# Designing a nanobody against an HxlR-type helix-turn-helix protein

The target is a bacterial HTH hxlR-type domain-containing protein.

Target sequence: MVIQPPKTYSCAFTFTLDKISGKWKSLVLWYLSNGTLRYSELRKHLAPITQKMLTQTLRELEADALIVRTVYPVVPPKVEYSLTPSAQKLVPIFHMLQEWGIEVGGELGVITACGLKK

Starting nanobody, numbered sequentially along the chain: QVQLVESGGGSVQAGGSLRLSCAASGQLSSFSYVGWFRQAPGKEREGVAALDTGNGNTYYADSVKGRFTVSLDNAKNTVYLQMNSLKPEDTALYYCAAWYGDYDDPQIIEDLDYWGQGTQVTVSA

The two are predicted to dock like this:
Amino acid sequence: MVIQPPKTYSCAFTFTLDKISGKWKSLVLWYLSNGTLRYSELRKHLAPITQKMLTQTLRELEADALIVRTVYPVVPPKVEYSLTPSAQKLVPIFHMLQEWGIEVGGELGVITACGLKK
Amino acid sequence: QVQLVESGGGSVQAGGSLRLSCAASGQLSSFSYVGWFRQAPGKEREGVAALDTGNGNTYYADSVKGRFTVSLDNAKNTVYLQMNSLKPEDTALYYCAAWYGDYDDPQIIEDLDYWGQGTQVTVSA
């Protein structure tokens, strides 16, 4: 049994949305689906995200056990991010979301680059 | 913007202790990290200690582990470096710093967001 958060949910879908919805959380998880990334690499992928917003997003995902924050004990600390086993289960779902985006967004002619690879 | 002012430096014999303070004009808790760096004559600036303001975790250079302790007093908006069992090789100009985000290898230490002007620590044999 995972140590439960203080919040409860009447619907499993609402729980899922609370954990991954929002502009930045799903994108962080998407980019981490291809492997471990450093902070600066995530920042480049997610431009124009601010450092404050990226840091907050990463801390929330870590608190929800969706990412692992690996800290190398040097000064200043060097940090890498990867998906937890729980978050890895979301990867096929993200690919299905991508497929929907390719079909619908492609027909609308609004897809330029992202979502056309993998 | 935030100004950082170090104090508490001085001269001490080996085995002695000093406590450095760094007062800030802005809230230190708003940064991801606060910490201490040092530069000895003819050497590059090096990291000494850092504190994660979000979770309170601390990080130390191997050369100071067990001897130095970094702490943050949010009420006084001041970060401290308690230096015990000082050695002559600890002689340096000590700087405090505050920064957002996590350090990345492509970033030079000098590119951290805010720095103090430094306080001298001299440890005699």

Every structure and outcome here comes from prediction, and no affinity has been measured.

## CDR3 and its neighbors

What happens when CDR3 gains a small side chain through G101S? The design ties with the starting nanobody in silico, leaving the start as the incumbent. Gly101 only grazes target Tyr39, Gln51 and Thr55. Serine settles against Tyr39, but that contact brings no evident benefit.

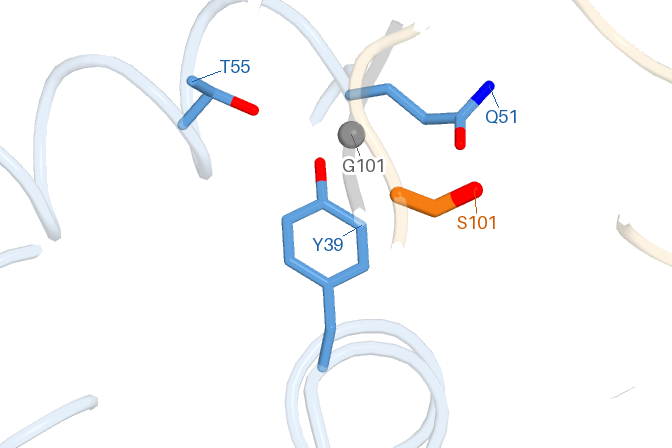
G101S beside target Tyr39, Gln51 and Thr55, with the old side chain in gray, the new one in orange and target residues in blue. These views use one predicted model apiece and draw its polar contacts as dashes; the text follows the consensus of the predictions, so the two can differ.

And with a large side chain, G101Y? This also matches the incumbent and is set aside. The ring lies against target Tyr39 and Gln51, so there appears to be room here, though filling it is not enough.

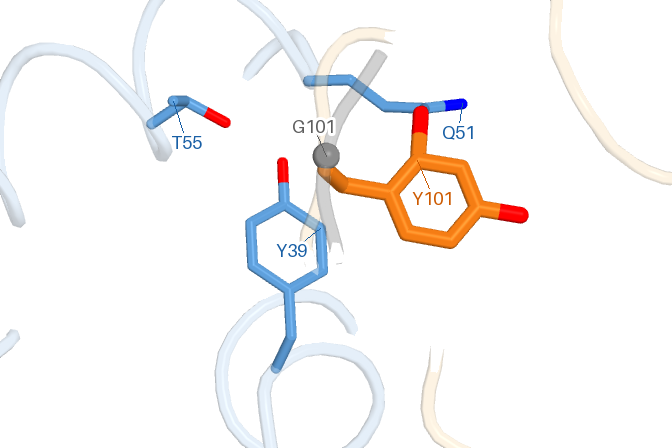
G101Y with target Tyr39, Gln51 and Thr55.

How do Y33V in CDR1 and D102W, Y103V and D105E in CDR3 fare together? They underperform in silico and are dropped. In the incumbent, Tyr33 hydrogen-bonds to target Arg69 and rests on Pro77, Asp102 meets target Tyr39 and Val79, Tyr103 covers target Pro76, and Asp105 has no stable partner. The variant cannot be placed reliably on the target, so neither its contacts nor the responsible substitution can be identified.

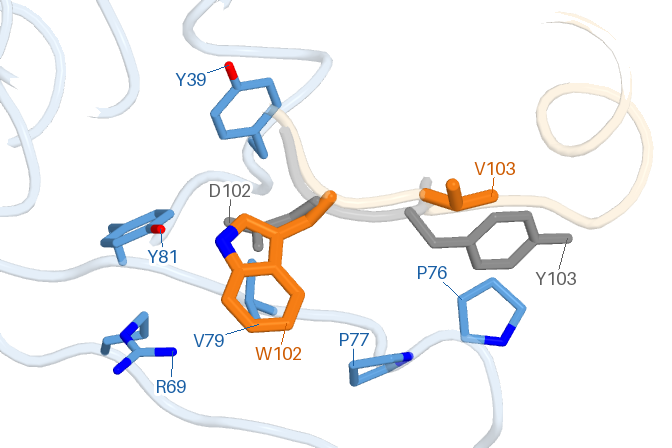
D102W and Y103V with target Tyr39, Arg69, Pro76, Pro77, Val79 and Tyr81.

What does D104H do in CDR3? It leaves the design level with the incumbent and is not kept. Asp104 nestles against target Ser40 and hydrogen-bonds to it, whereas histidine merely brushes target Arg38. Binder Asp52 also loses its salt bridge to target Arg59. Neither link seems essential at this stage.

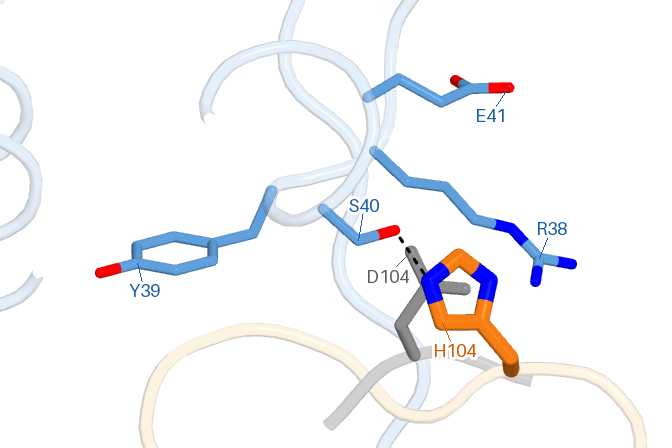
D104H with target Arg38, Tyr39, Ser40 and Glu41.

What about a smaller ring in CDR3, W99Y? The result is another tie in silico, and tryptophan stays. Trp99 rests on target Pro76, while tyrosine only skims Pro76 and Pro77, and the bridge from binder Asp52 to target Arg59 again disappears. Other binder residues also cover Pro76, which may cushion the loss.

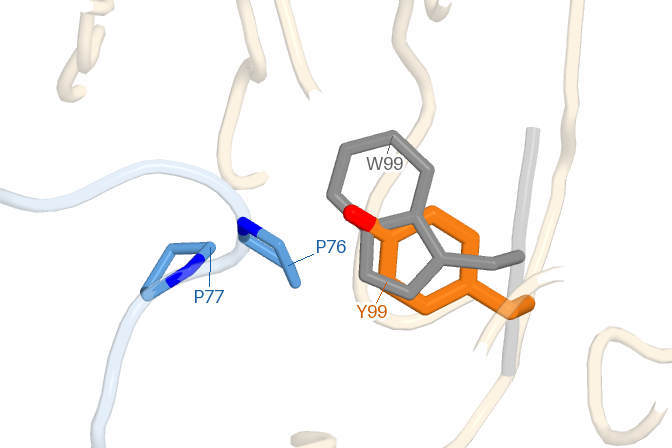
W99Y with target Pro76 and Pro77.

How does removing the next ring with Y100S turn out? It performs on a par with the incumbent, which stands. Tyr100 leans on target Gln51, which serine hardly reaches, and binder Asp52 once more lets go of target Arg59. The ring appears to contribute little in this background.

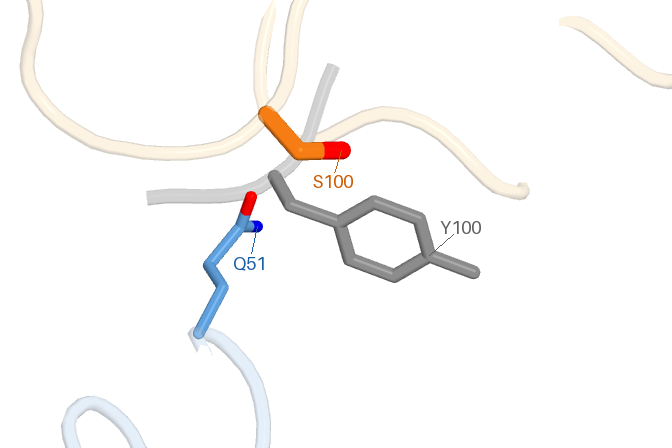
Y100S with target Gln51.

## CDR1, CDR2 and the target's basic residues

What follows from replacing a CDR2 charge with a ring, D52Y? The design holds even in silico and is not adopted. Asp52 forms salt bridges with target Arg59 and Arg69. Tyrosine instead hydrogen-bonds to Arg59 and lies along Arg69, while binder Thr53 gains a hydrogen bond to Arg59. These contacts plausibly compensate for the missing charge.

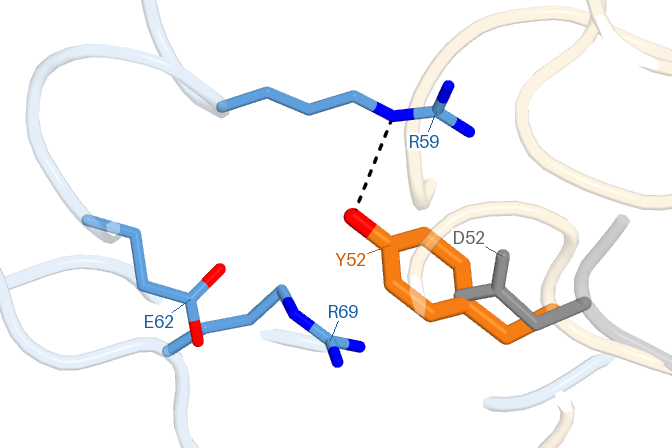
D52Y with target Arg59, Glu62 and Arg69.

What is the effect of deleting a CDR1 hydroxyl with Y33F? It outperforms the incumbent in silico by a wide margin and takes its place. Tyr33 hydrogen-bonds to target Arg69 and rests on Pro77. Phenylalanine gives up that bond, keeps Pro77 and adds target Val79. Target Arg59 trades its bridge with binder Asp52 for hydrogen bonds to binder Thr53 and the Phe31 backbone. A wholly nonpolar ring probably suits the proline and valine surface better and may let the nearby loops settle.

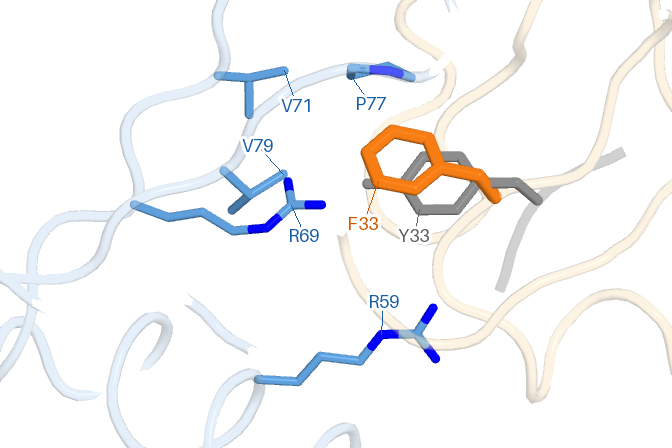
Y33F with target Arg59, Arg69, Val71, Pro77 and Val79.

How does the design respond to S30D in CDR1 with G101D in CDR3? The pair outperforms in silico and is carried forward. Ser30 only grazes target Thr55 and Arg59, whereas Asp30 forms a salt bridge with target Lys52. Gly101 scarcely meets target Tyr39, but Asp101 fits against Tyr39 and Val79, bridges to Arg69 and hydrogen-bonds to Tyr81.

Binder Tyr100 and Asp102 gain contact with target Tyr39, Asp102 leaves target Val79 for Ser40, and binder Asp113 loses a hydrogen bond to target Gln51. Charge pairing, which neither serine nor tyrosine offers at 101, is a likely explanation, although the two substitutions cannot be credited separately.

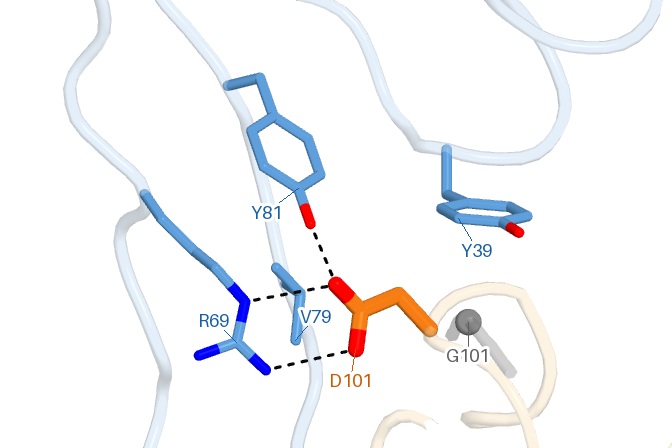
G101D with target Tyr39, Arg69, Val79 and Tyr81.

## Around the target's proline-rich loop and nearby helices

What comes of F31M in CDR1 with Y100N, Y103G and E110Y in CDR3? Together they draw with the incumbent and are discarded. Met31 lacks the backbone hydrogen bond from Phe31 to target Arg59. Asn100 keeps Tyr100's contact with target Tyr39, loses Thr55 and hydrogen-bonds to Gln51. Position 103 stays at the fringe of target Pro76, and 110 has no lasting contact either way.

Binder Asp101 moves against target Tyr81, while binder Asp30, Asp102 and Ile109 lose their links to target Lys52, Gln51 and Pro76, respectively. The contacts do not explain why these losses cost so little.

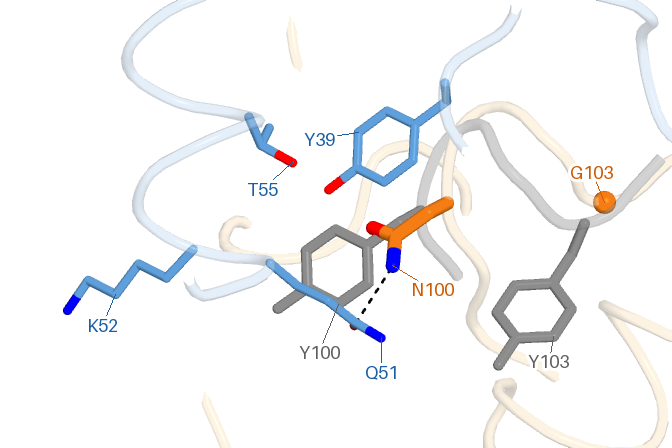
Y100N and Y103G with target Tyr39, Gln51, Lys52 and Thr55.

What does Y103V do alone in CDR3? It outperforms the incumbent in silico and replaces it. Tyr103 by now only brushes target Gln51, Pro76 and Pro77, while valine sits against Pro76. A compact nonpolar side chain may fit the proline more snugly in this version of the loop. Its earlier appearance in an underperforming group was a poor guide to its effect here.

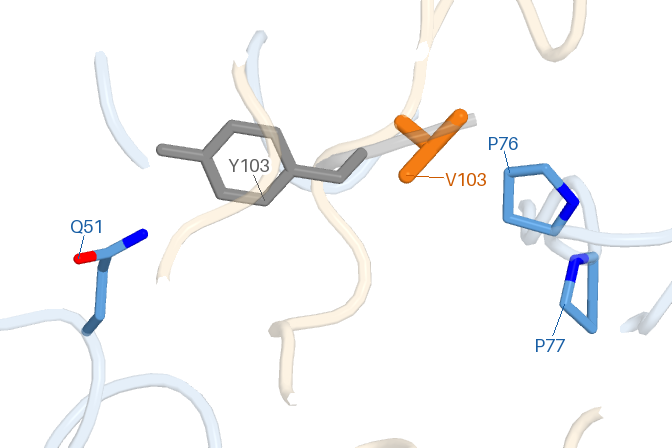
Y103V with target Gln51, Pro76 and Pro77.

How does Y59E in CDR2 combine with Y100V, D104E and D113P in CDR3? The set underperforms heavily in silico and is rejected. Binder Tyr59 spans target Val71, Pro73 and Pro77, but glutamate retains only Pro73. Val100 preserves contact with target Tyr39 and Gln51, Glu104 keeps the hydrogen bond to target Ser40 and adds a bridge to Arg38, and Pro113 loses a faint contact with target Gln51.

Binder Asp30 and Asp102 also lose their bonds to target Lys52 and Gln51, though the same losses were tolerated earlier. Putting a charge in place of a ring on a nonpolar surface is the leading suspect, but no trial isolates it.

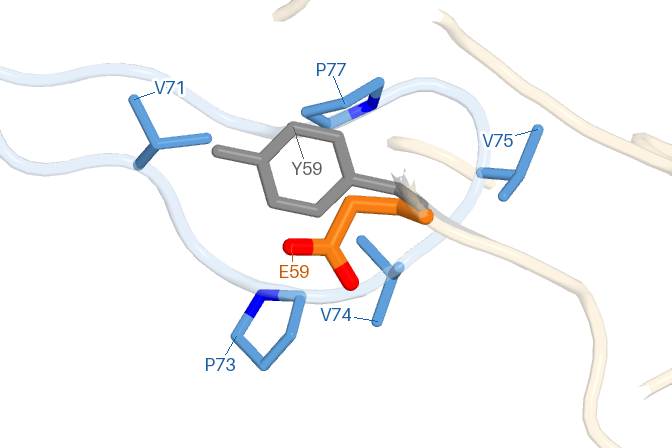
Y59E with target Val71, Pro73, Val74, Val75 and Pro77.

## The polar rim and the Arg69 site

What changes with G54Q in CDR2? Performance in silico is essentially the same, so glycine remains. Gly54 just grazes target Arg59, while glutamine reaches target Glu62 with a hydrogen bond. Such a bond may be worth little more than the bonds to water it replaces.

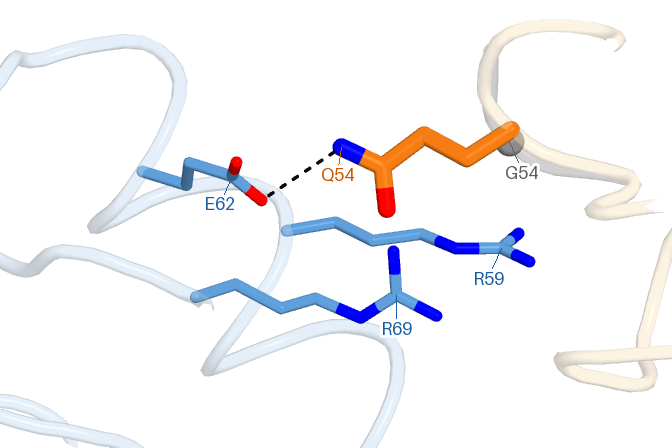
G54Q with target Arg59, Glu62 and Arg69.

Where do F31L in CDR1 and V103Y, D105E and I108P in CDR3 lead? The combination outperforms in silico and becomes the incumbent. Leu31 preserves the backbone hydrogen bond to target Arg59. The restored Tyr103 stays on target Pro76 and adds a backbone hydrogen bond to Arg38. Asp105 had no stable partner, but the longer Glu105 bridges to target Arg38 and Lys78. Position 108 makes no sustained contact before or after, and framework Phe37 gains target Val75.

The new charge pairing is a plausible cause, perhaps aided by proline shaping the loop, but the credit belongs to the group. Valine at 103 is evidently not required.

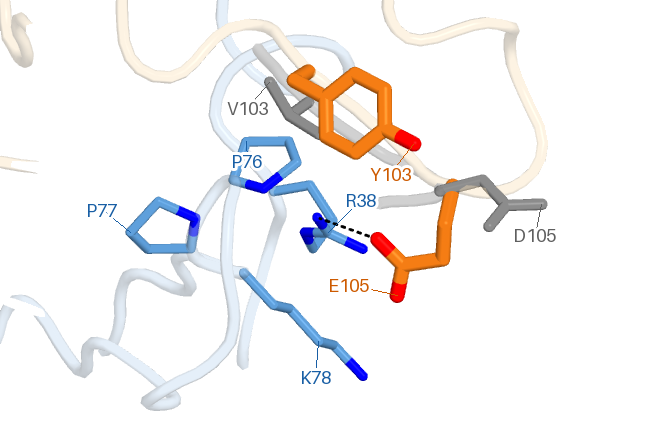
V103Y and D105E with target Arg38, Pro76, Pro77 and Lys78.

What results from A50V in CDR2 with D101Q in CDR3? The design underperforms sharply in silico, and the incumbent stays. Val50 meets target Pro77 as alanine does. Gln101 keeps target Tyr39 but loses Val79, the Arg69 salt bridge and the Tyr81 hydrogen bond. Binder Phe37, Asp102 and Asp104 also lose their links to target Val75, Gln51 and Ser40, respectively. Removing the charge probably unsettles CDR3, though crowding by Val50 could contribute.

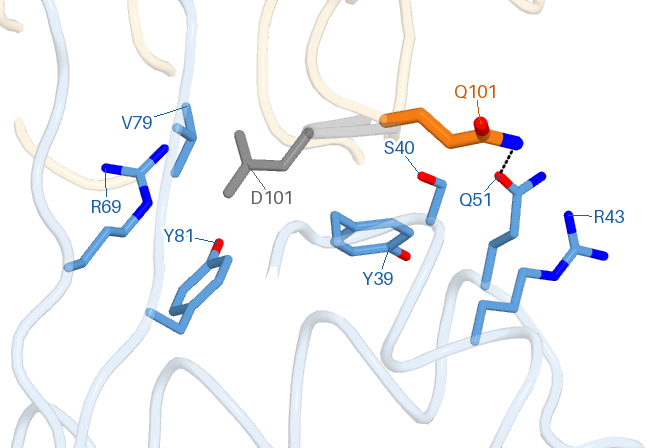
D101Q with target Tyr39, Arg43, Gln51, Arg69, Val79 and Tyr81.

How does lengthening the CDR1 acid with D30E compare? It matches the incumbent in silico and is not retained. Both side chains form a salt bridge with target Lys52, whose flexibility presumably accommodates either length.

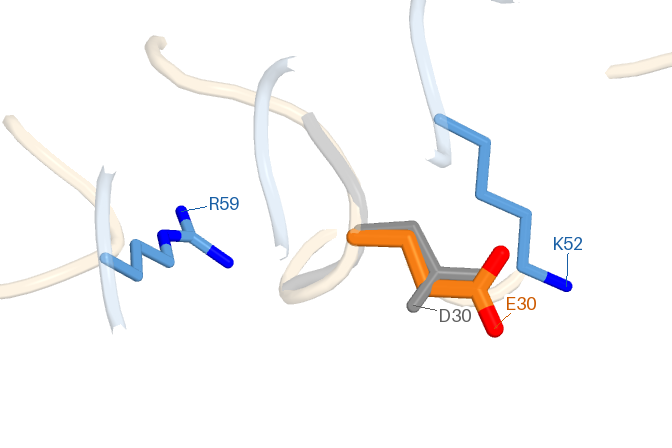
D30E with target Lys52 and Arg59.

## What this target wants from a binder

The best design carries S30D, F31L, Y33F, G101D, D105E and I108P. It far outperforms the start in silico, and its interface is predicted with confidence.

Final sequence: QVQLVESGGGSVQAGGSLRLSCAASGQLSDLSFVGWFRQAPGKEREGVAALDTGNGNTYYADSVKGRFTVSLDNAKNTVYLQMNSLKPEDTALYYCAAWYDDYDEPQPIEDLDYWGQGTQVTVSA

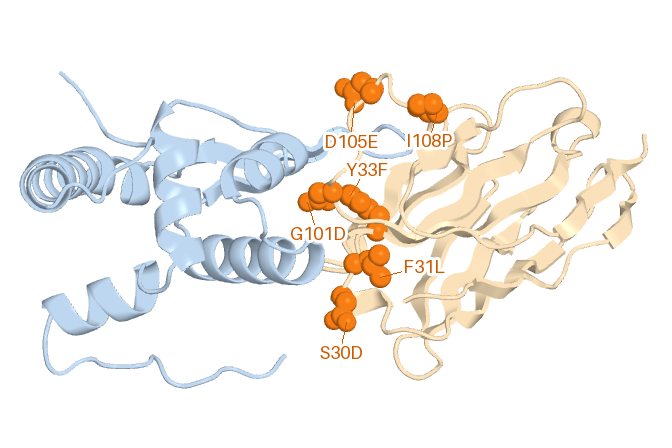
The final complex, with the target in pale blue, the binder in pale orange and side chains that differ from the start as orange spheres.

The predictions favor nonpolar cover for the target's proline-rich loop and flanking valines. Binder Phe33, against target Pro77 and Val79, has the clearest individual support. Binder Phe37, Ala50, Tyr59, Trp99 and Ile109 extend this surface, and either valine or tyrosine can serve at 103, depending on its neighbors.

Around that patch, the predictions favor acids facing the target's basic residues. Binder Asp101 pairs with target Arg69 and hydrogen-bonds to Tyr81, aspartate or glutamate at 30 meets target Lys52, and Glu105 reaches target Arg38 and Lys78. The evidence for adding these acids comes from combined substitutions. Binder Asp102 and Asp104 also pair with target Arg43 and Arg38, while CDR1 backbone groups and binder Thr53 hold target Arg59.

The predictions argue against restoring the hydroxyl at binder position 33. Less conclusively, they warn against a charge at 59, and against neutralizing 101 while enlarging 50. Neutral bulk at 101 or an extra hydrogen bond from 54 brings no predicted gain.